# Side-chain edits in a minibinder against a fimbrial subunit

A tryptophan on one of the target's strands marks this binding site, lying where a helix and a strand of the binder both reach it. The target is a fimbrial subunit from Enterobacteriaceae, and the binder is a 70-residue minibinder.

Target sequence: MNRMMLTISTILCIFFTSITRADNLSFHGTLVTPPSCTISNGTTIEVSFGKINPDKIDGVNYLTDVPWDLTCDSSTSSEPFEFKLTYLGIRSSYSTDTIATNINNLGIKLQQNGQIFRPGTFITITQNALPVLKAVPVKRPGKILTEGSFNAWATLQVDYQ

Starting binder sequence: QYESSAEQLERALQMKRAFLEQAEEYRDENGDDDENRAWLLIVFYGRASDNDNDDDDDVDDYYRRLLLLP

The binder's strand, residues 37 to 48, runs between two target strands and forms backbone hydrogen bonds with both. Its first helix lies over the tryptophan, target Trp153, and its second helix meets target Glu46 and Asn151. Every structure and every effect on binding described here comes from computation, not experiment. Each variant is compared with its parent, the best design up to that point, and edits always refer to the binder.

## 1. D50S

Binder Asp50, in the loop after the strand, has a backbone hydrogen bond with target Glu147 and sits near the like charges of that residue and target Asp55. Once D50S is in the sequence, predicted affinity is essentially unchanged. Serine removes the charge and adds a hydrogen bond to Glu147, so the repulsion probably costs little. The edit is not kept.

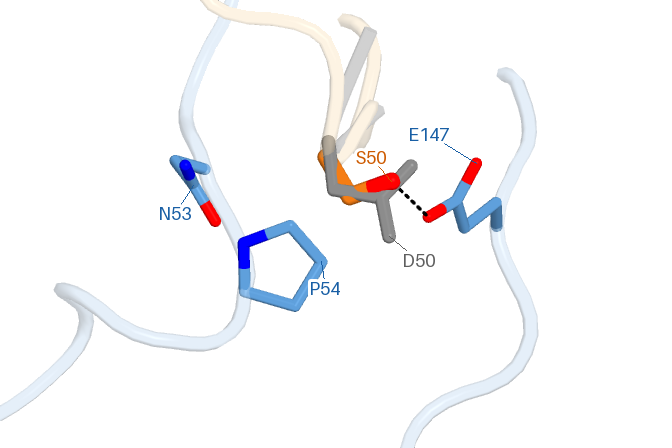
D50S beside target Asn53, Pro54 and Glu147, with the old side chain gray, the new one orange and target residues blue, as in all close-ups. Throughout, dashed lines are the polar contacts of just the one model drawn; only those that persist from model to model count as bonds in the text.

## 2. V43I

Binder Val43, in mid-strand, touches target Thr44, Glu46 and Trp153. With V43I, the modelled association seems to hold. Isoleucine keeps the backbone bonds to target Ile45 and Val47 but loses the Thr44 contact, and its extra carbon apparently finds nothing useful to fill. The parent stays.

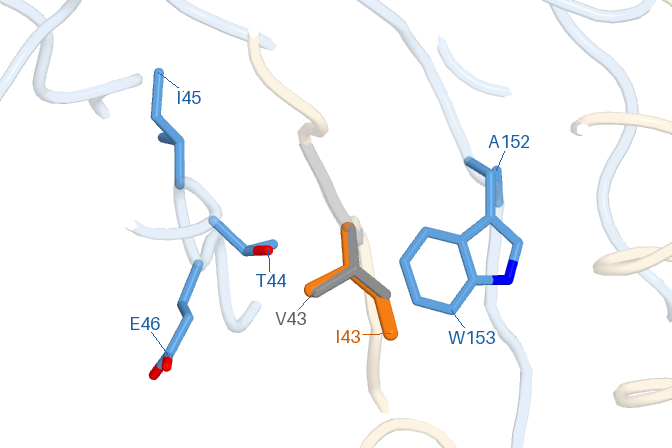
V43I among target Thr44, Ile45, Glu46 and Trp153.

## 3. F19H

Binder Phe19, on the first helix, rests against target Gly89, Ile90, Trp153, Ala154 and Thr155. Provided F19H is present, the binder's hold on the target is predicted to tighten.

Histidine trades Gly89 and Ile90 for target Leu88, and hydrogen-bonds to the backbone of Ala154 and Thr155 and to the Thr155 side chain. Binder Tyr26 and Arg27 also gain contacts with target Thr86 and Gln157, respectively. The likely advantage is a ring that still packs while satisfying polar groups that phenylalanine can only cover. This variant becomes the parent.

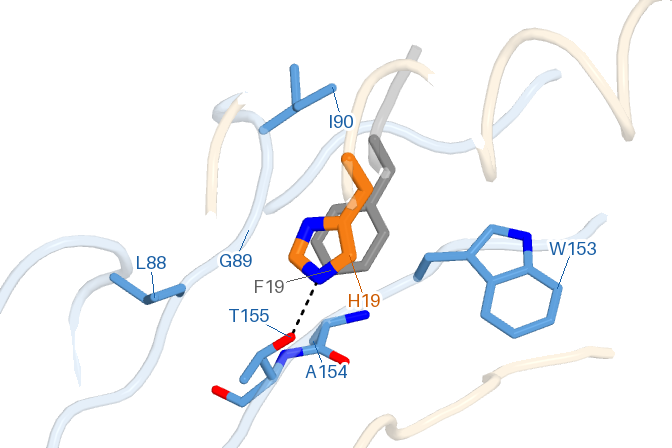
F19H with target Leu88, Ile90, Trp153, Ala154 and Thr155.

## 4. R47E

Binder Arg47, near the strand's end, pairs through its backbone with target Gly50 and Ile52. Variant R47E behaves in the model as a binder equivalent to the parent. Glutamate keeps that pairing and touches target Lys51, suggesting that the main chain matters more here than the charge. The edit is set aside.

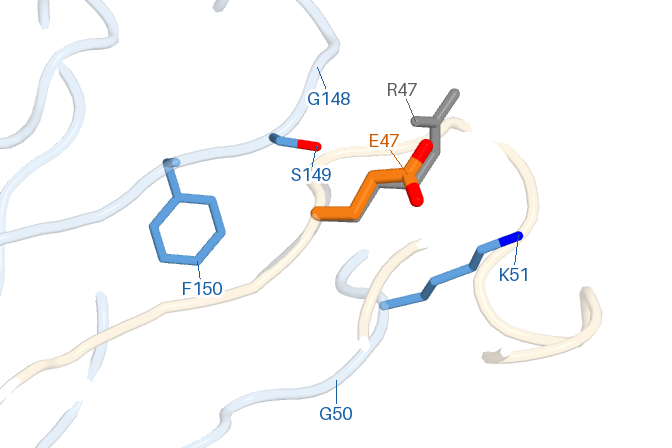
R47E near target Gly50, Lys51 and Ser149.

## 5. A48T

Binder Ala48 closes the strand with a backbone bond to target Gly148. Once A48T is in the sequence, affinity is expected to stay about the same. Threonine reaches target Ile52, Pro54 and Phe150 and hydrogen-bonds to the backbone of target Thr146 and Gly148. These gains may only repay the cost of taking its hydroxyl out of water. Alanine is retained.

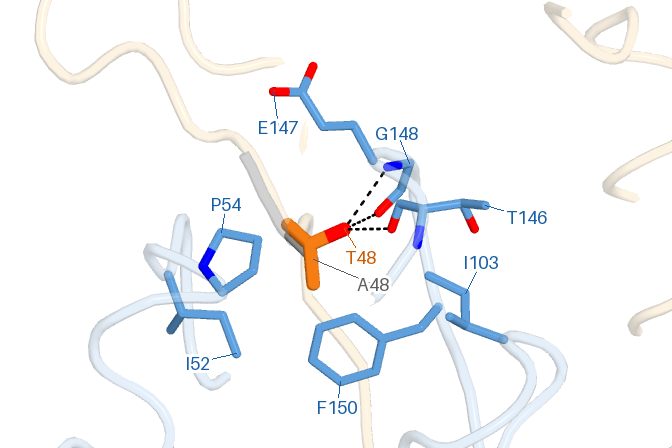
A48T among target Ile52, Pro54, Thr146, Gly148 and Phe150.

## 6. Q22Y+A38S+F44Y

Binder Gln22, on the first helix, touches target Ile90, and binder Ala38, on the strand, touches target Ile39. Binder Phe44 occupies a hydrophobic pocket formed by target Val47, Phe49, Ile99, Ile108, Ala135 and Ala152. With Q22Y+A38S+F44Y, the computed association seems to hold.

Tyr22 extends to target Leu88 and Gly89, Ser38 loses Ile39, and Tyr44 stays in the pocket with a hydrogen bond to target Tyr87. Gains and losses may cancel, and none of the edits is carried forward.

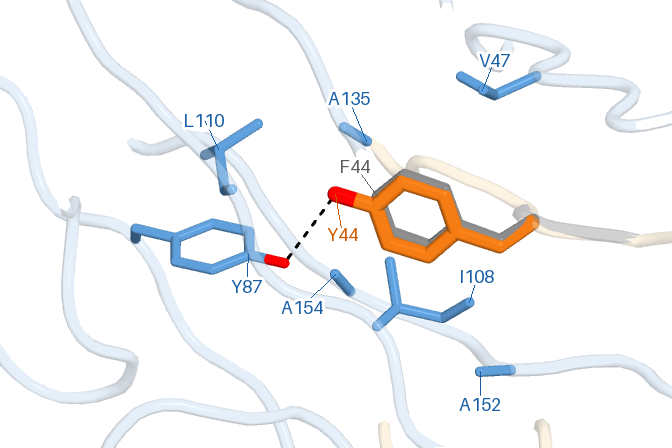
F44Y among target Val47, Tyr87, Ile108, Ala135 and Ala152.

## 7. R47W

In the parent, binder Arg47 engages target Gly50 and Ile52 through its backbone alone. Provided R47W is present, the predicted grip on the target stays as it was. Tryptophan preserves the pairing and leans on target Gly148 and Ser149, a small, fairly polar patch that probably offers a large ring little. Arginine stays.

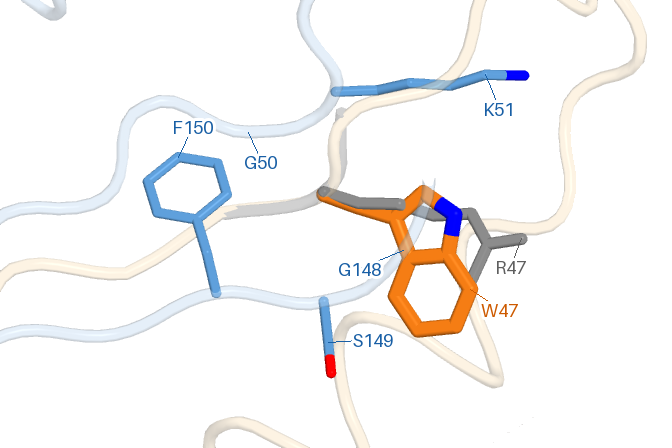
R47W beside target Gly50, Gly148 and Ser149.

## 8. Y62L

Binder Tyr62, on the second helix, lies against target Ser149, Phe150 and Asn151 and hydrogen-bonds to the last. Variant Y62L is predicted to bind about as well as the parent. Leucine makes no lasting contact with the target, but binder Tyr63 picks up Ser149, which may compensate. The edit is not adopted.

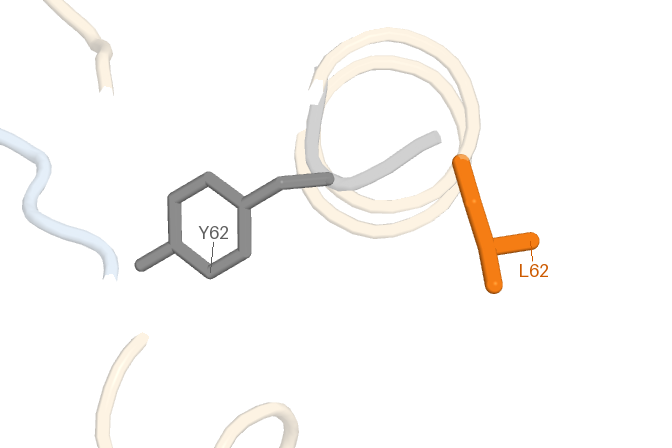
Y62L, with the old binder laid onto the new pose and no target residue close enough to draw.

## 9. R11S

Binder Arg11, on the first helix, only grazes target Asn102 in the parent. Once R11S is in the sequence, computed affinity is about the same. Serine has no stable contact with the target, so the arginine's marginal one presumably contributes little. The parent is unchanged.

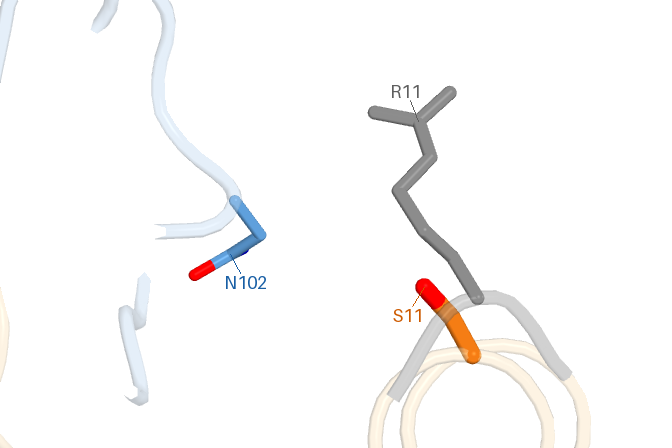
R11S near target Asn102.

## 10. K16W

Binder Lys16, on the first helix, lies against target Trp153. With K16W, the modelled association seems to deteriorate. The new tryptophan touches the same residue, so the contacts do not explain the loss. A rigid, bulky ring may fit this spot less comfortably than a flexible chain. The edit is dropped.

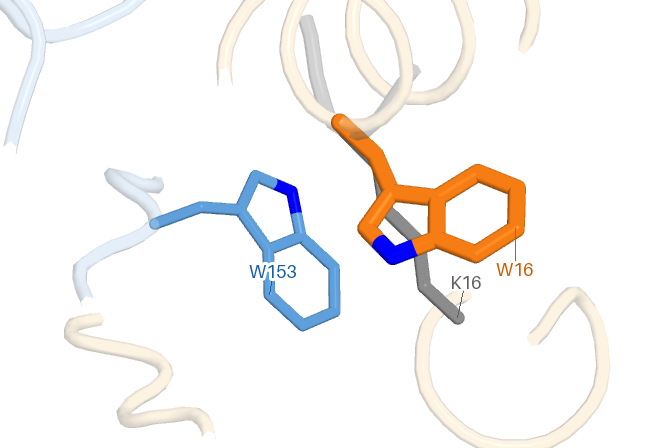
K16W beside target Trp153.

## 11. A18V

Binder Ala18, also on the first helix, just brushes target Ile90. Provided A18V is present, the binder's hold is expected to stay level. Valine makes fuller contact with Ile90, but binder Gln22 loses its own contact there, and binder His19 loses its bond to the backbone of target Ala154. The exchange appears even, and alanine remains.

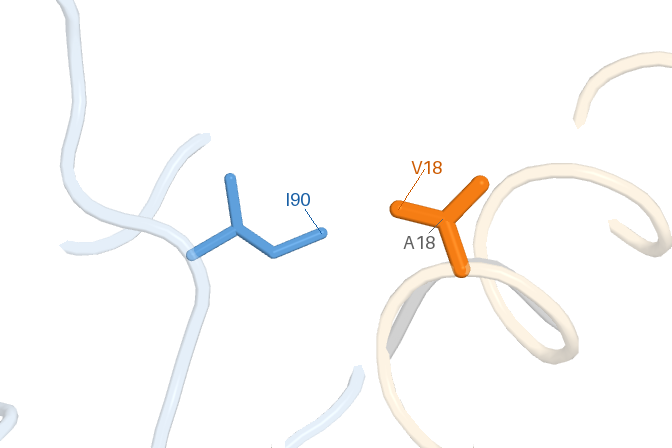
A18V beside target Ile90.

## 12. K16L+L40E+F44Y

Binder Lys16 touches target Trp153, and binder Phe44 fills the hydrophobic pocket. Binder Leu40, on the strand, contacts target Ile39, Gly42, Thr43 and Ile45. Variant K16L+L40E+F44Y behaves computationally as the parent's equal.

Leu16 still meets Trp153, Glu40 exchanges Ile45 for contact and a hydrogen bond with target Thr44, and Tyr44 again bonds to target Tyr87. Each position seems to allow some latitude, although opposing effects could be hidden. The set is not kept.

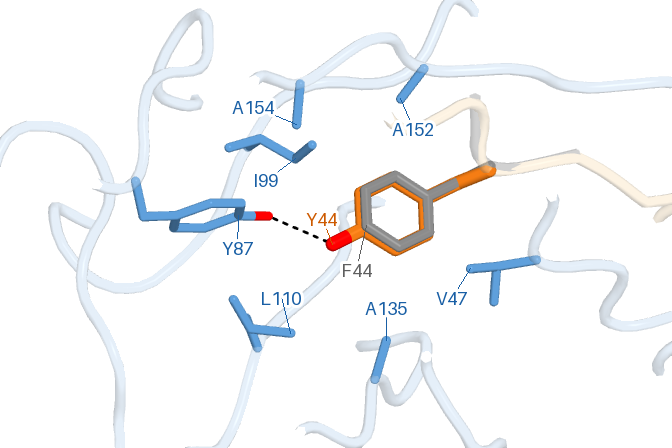
F44Y with target Val47, Tyr87, Ile99, Ala135 and Ala152.

## 13. L40A+R47K+Y62F

Binder Leu40 covers the patch between target Ile39 and Ile45, binder Arg47 pairs with target Gly50 and Ile52, and binder Tyr62 meets target Ser149 through Asn151. Once L40A+R47K+Y62F is in the sequence, predicted affinity hardly differs.

The Ala40 side chain reaches only Ile39, Lys47 keeps the pairing, and Phe62 loses steady contact. Binder Leu66 and Leu67 newly touch target Trp153 and Thr44, respectively, perhaps offsetting the losses. The parent stands.

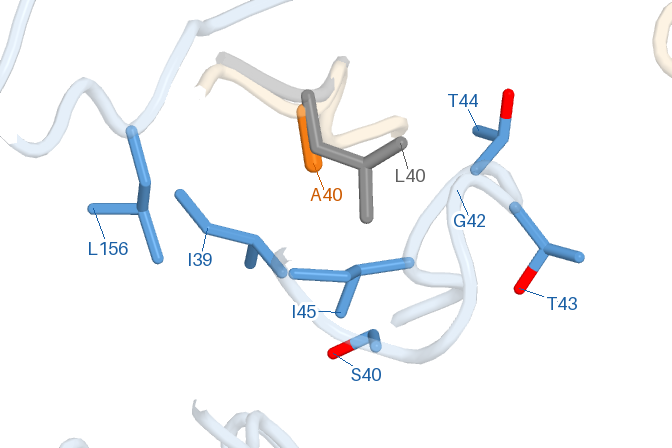
L40A among target Ile39, Gly42, Thr43, Ile45 and Leu156.

## 14. L40V+V59A+L66V

Binder Leu40 touches target Ile39, Gly42, Thr43 and Ile45. On the binder's second helix, Val59 has no regular target partner and Leu66 touches target Asn151. With L40V+V59A+L66V, the predicted association seems to improve.

Val40 keeps all of leucine's partners except Gly42, while Ala59 and Val66 make no consistent target contact. New hydrogen bonds join binder Gln22 to the backbone of target Ile90, and binder Tyr45 to target Glu46. Valine's preference for strands may help, or the smaller helix residues may let the binder settle differently, but no single edit can be credited. All three enter the new parent.

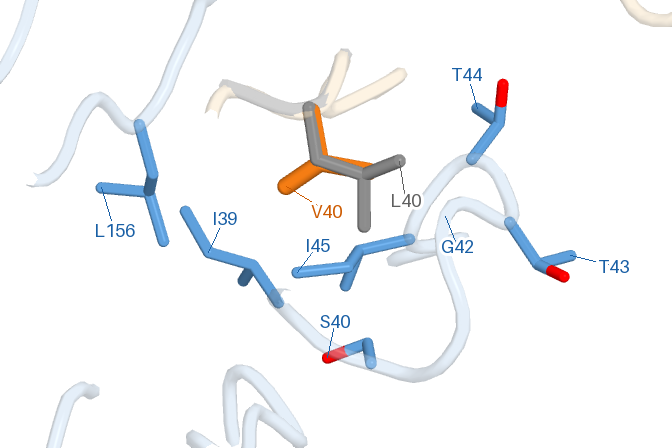
L40V among target Ile39, Thr43, Ile45 and Leu156.

## 15. Y45L

Binder Tyr45, on the strand, hydrogen-bonds to target Glu46 and also touches target Val47, Ser48 and Asn151. Provided Y45L is present, the modelled hold on the target is maintained. Leucine gives up those side-chain contacts but keeps the backbone bonds to target Val47 and Phe49, which may be this position's main contribution. A new bond from binder Tyr62 to Asn151 may also compensate. Tyrosine is retained.

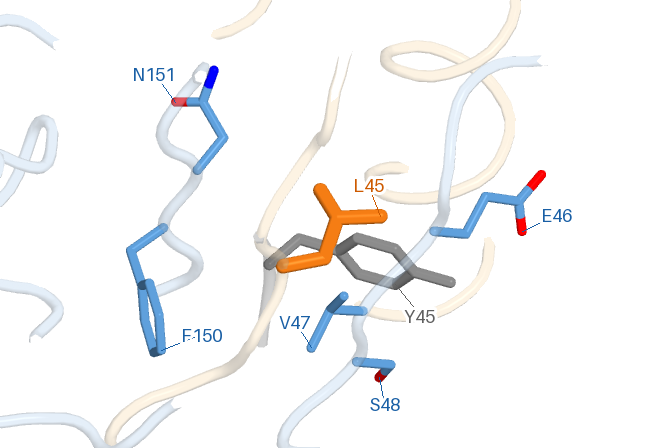
Y45L beside target Glu46, Val47, Ser48 and Asn151.

## 16. V43T+A48V+Y62F

Binder Val43 touches target Thr44, Glu46 and Trp153, binder Ala48 bonds to target Gly148, and binder Tyr62 has no persistent contact in this parent. Variant V43T+A48V+Y62F behaves in the model as a compromised binder.

Thr43 bonds to target Asn151, Val48 presses against target Ile52, Pro54, Ile103, Glu147 and Phe150, and Phe62 meets target Ser149 through Asn151. Meanwhile binder Tyr63 loses its Phe150 contact and its Asn151 bond. Displacement of Tyr63 or crowding at the strand's end could be responsible, but the edits cannot be separated. All are discarded.

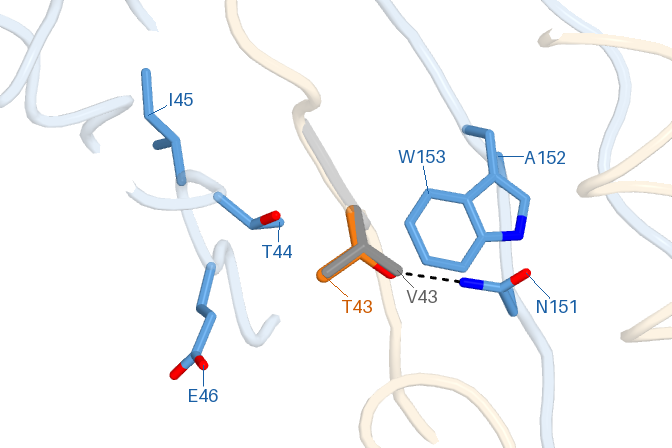
V43T among target Thr44, Glu46, Asn151 and Trp153.

## 17. N36S+R47P+N51D

In the binder's loops, Asn36 touches target Pro34 and pairs with target Tyr160, and Asn51 has a backbone bond with target Lys51. Binder Arg47 pairs with target Gly50 and Ile52. Once N36S+R47P+N51D is in the sequence, affinity is predicted to be lower.

Ser36 and Asp51 keep their backbone bonds, but Pro47 loses its pairing, and binder Ala48 loses its bond to target Gly148. Proline lacks an amide hydrogen and fits strands poorly, making it the likeliest cause, though it is not tested alone. The parent is kept.

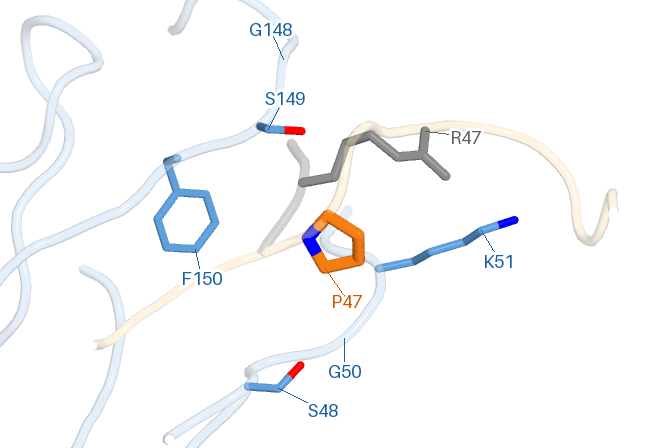
R47P near target Gly50, Lys51, Gly148 and Ser149.

## 18. Q8L

Binder Gln8, early in the first helix, has no sustained contact with the target. With Q8L, the computed association seems to hold. Leucine reaches target Ile103 and Gly148 and gains a backbone bond with target Asn102, while binder Gln22 lets go of target Ile90. Contact at one end of the helix may come at the expense of the other. The edit is not carried forward.

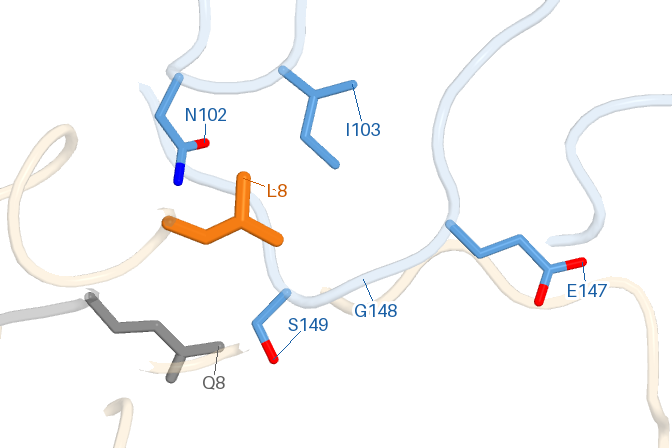
Q8L near target Asn102, Ile103 and Gly148, with the old binder laid onto the new pose.

## 19. F44Q

Binder Phe44 sits among target Val47, Phe49, Ile99, Ile108, Ala135 and Ala152, and pairs with the Ala152 backbone. Provided F44Q is present, the binder's hold is predicted to loosen sharply.

The binder shifts on the target, and Gln44 touches target Phe49, Ile52 and Phe150, pairing with Phe150 in place of Ala152. A polar amide is probably a poor occupant of this greasy pocket, whereas the ring of phenylalanine or tyrosine can fill it and keep the strand aligned. The edit is rejected.

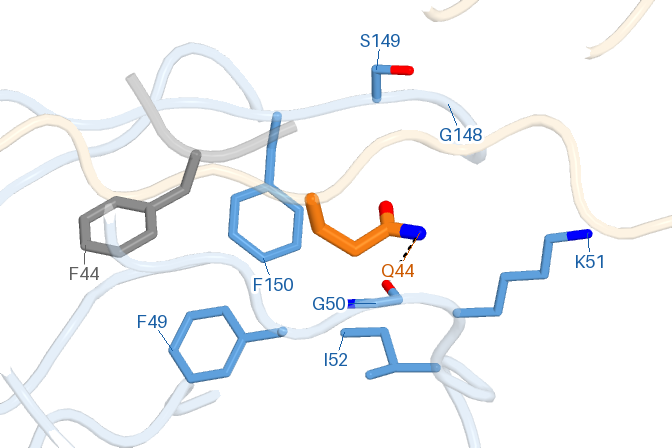
F44Q with target Phe49, Ile52 and Phe150, the old binder laid onto the new pose.

## The best design and what the target favors

The best design is variant 14, which carries F19H+L40V+V59A+L66V. It is predicted to bind far better than the starting design, and its interface is modelled with confidence.

Final binder sequence: QYESSAEQLERALQMKRAHLEQAEEYRDENGDDDENRAWVLIVFYGRASDNDNDDDDDADDYYRRVLLLP

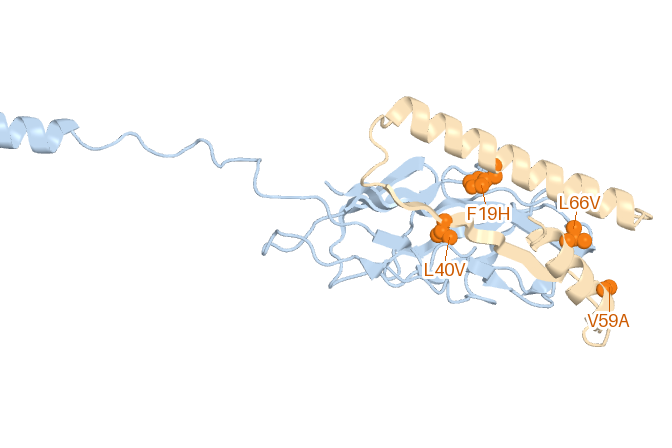
The whole final complex, with the target pale blue, the binder pale orange and the side chains that differ from the start as orange spheres.

The predictions favor a binder strand with unbroken backbone pairing to both neighboring target strands, anchored by an aromatic ring at binder position 44. Phenylalanine serves there, and tyrosine is tolerated in the combinations tried. At binder position 19, they favor histidine over phenylalanine, probably because it both lies against target Trp153 and hydrogen-bonds around target Thr155. Smaller aliphatic residues at binder positions 40, 59 and 66 are favored as a set.

Binder position 47 accepts charged or aromatic side chains, and position 45 accepts leucine, with the backbone bonds intact in each case. Extra contacts at binder positions 8, 18 and 48 bring no predicted gain by themselves. The predictions disfavor tryptophan at binder position 16, the combination V43T+A48V+Y62F and, by inference, proline in the paired strand. Most strongly, they disfavor replacing the ring at binder position 44 with polar glutamine.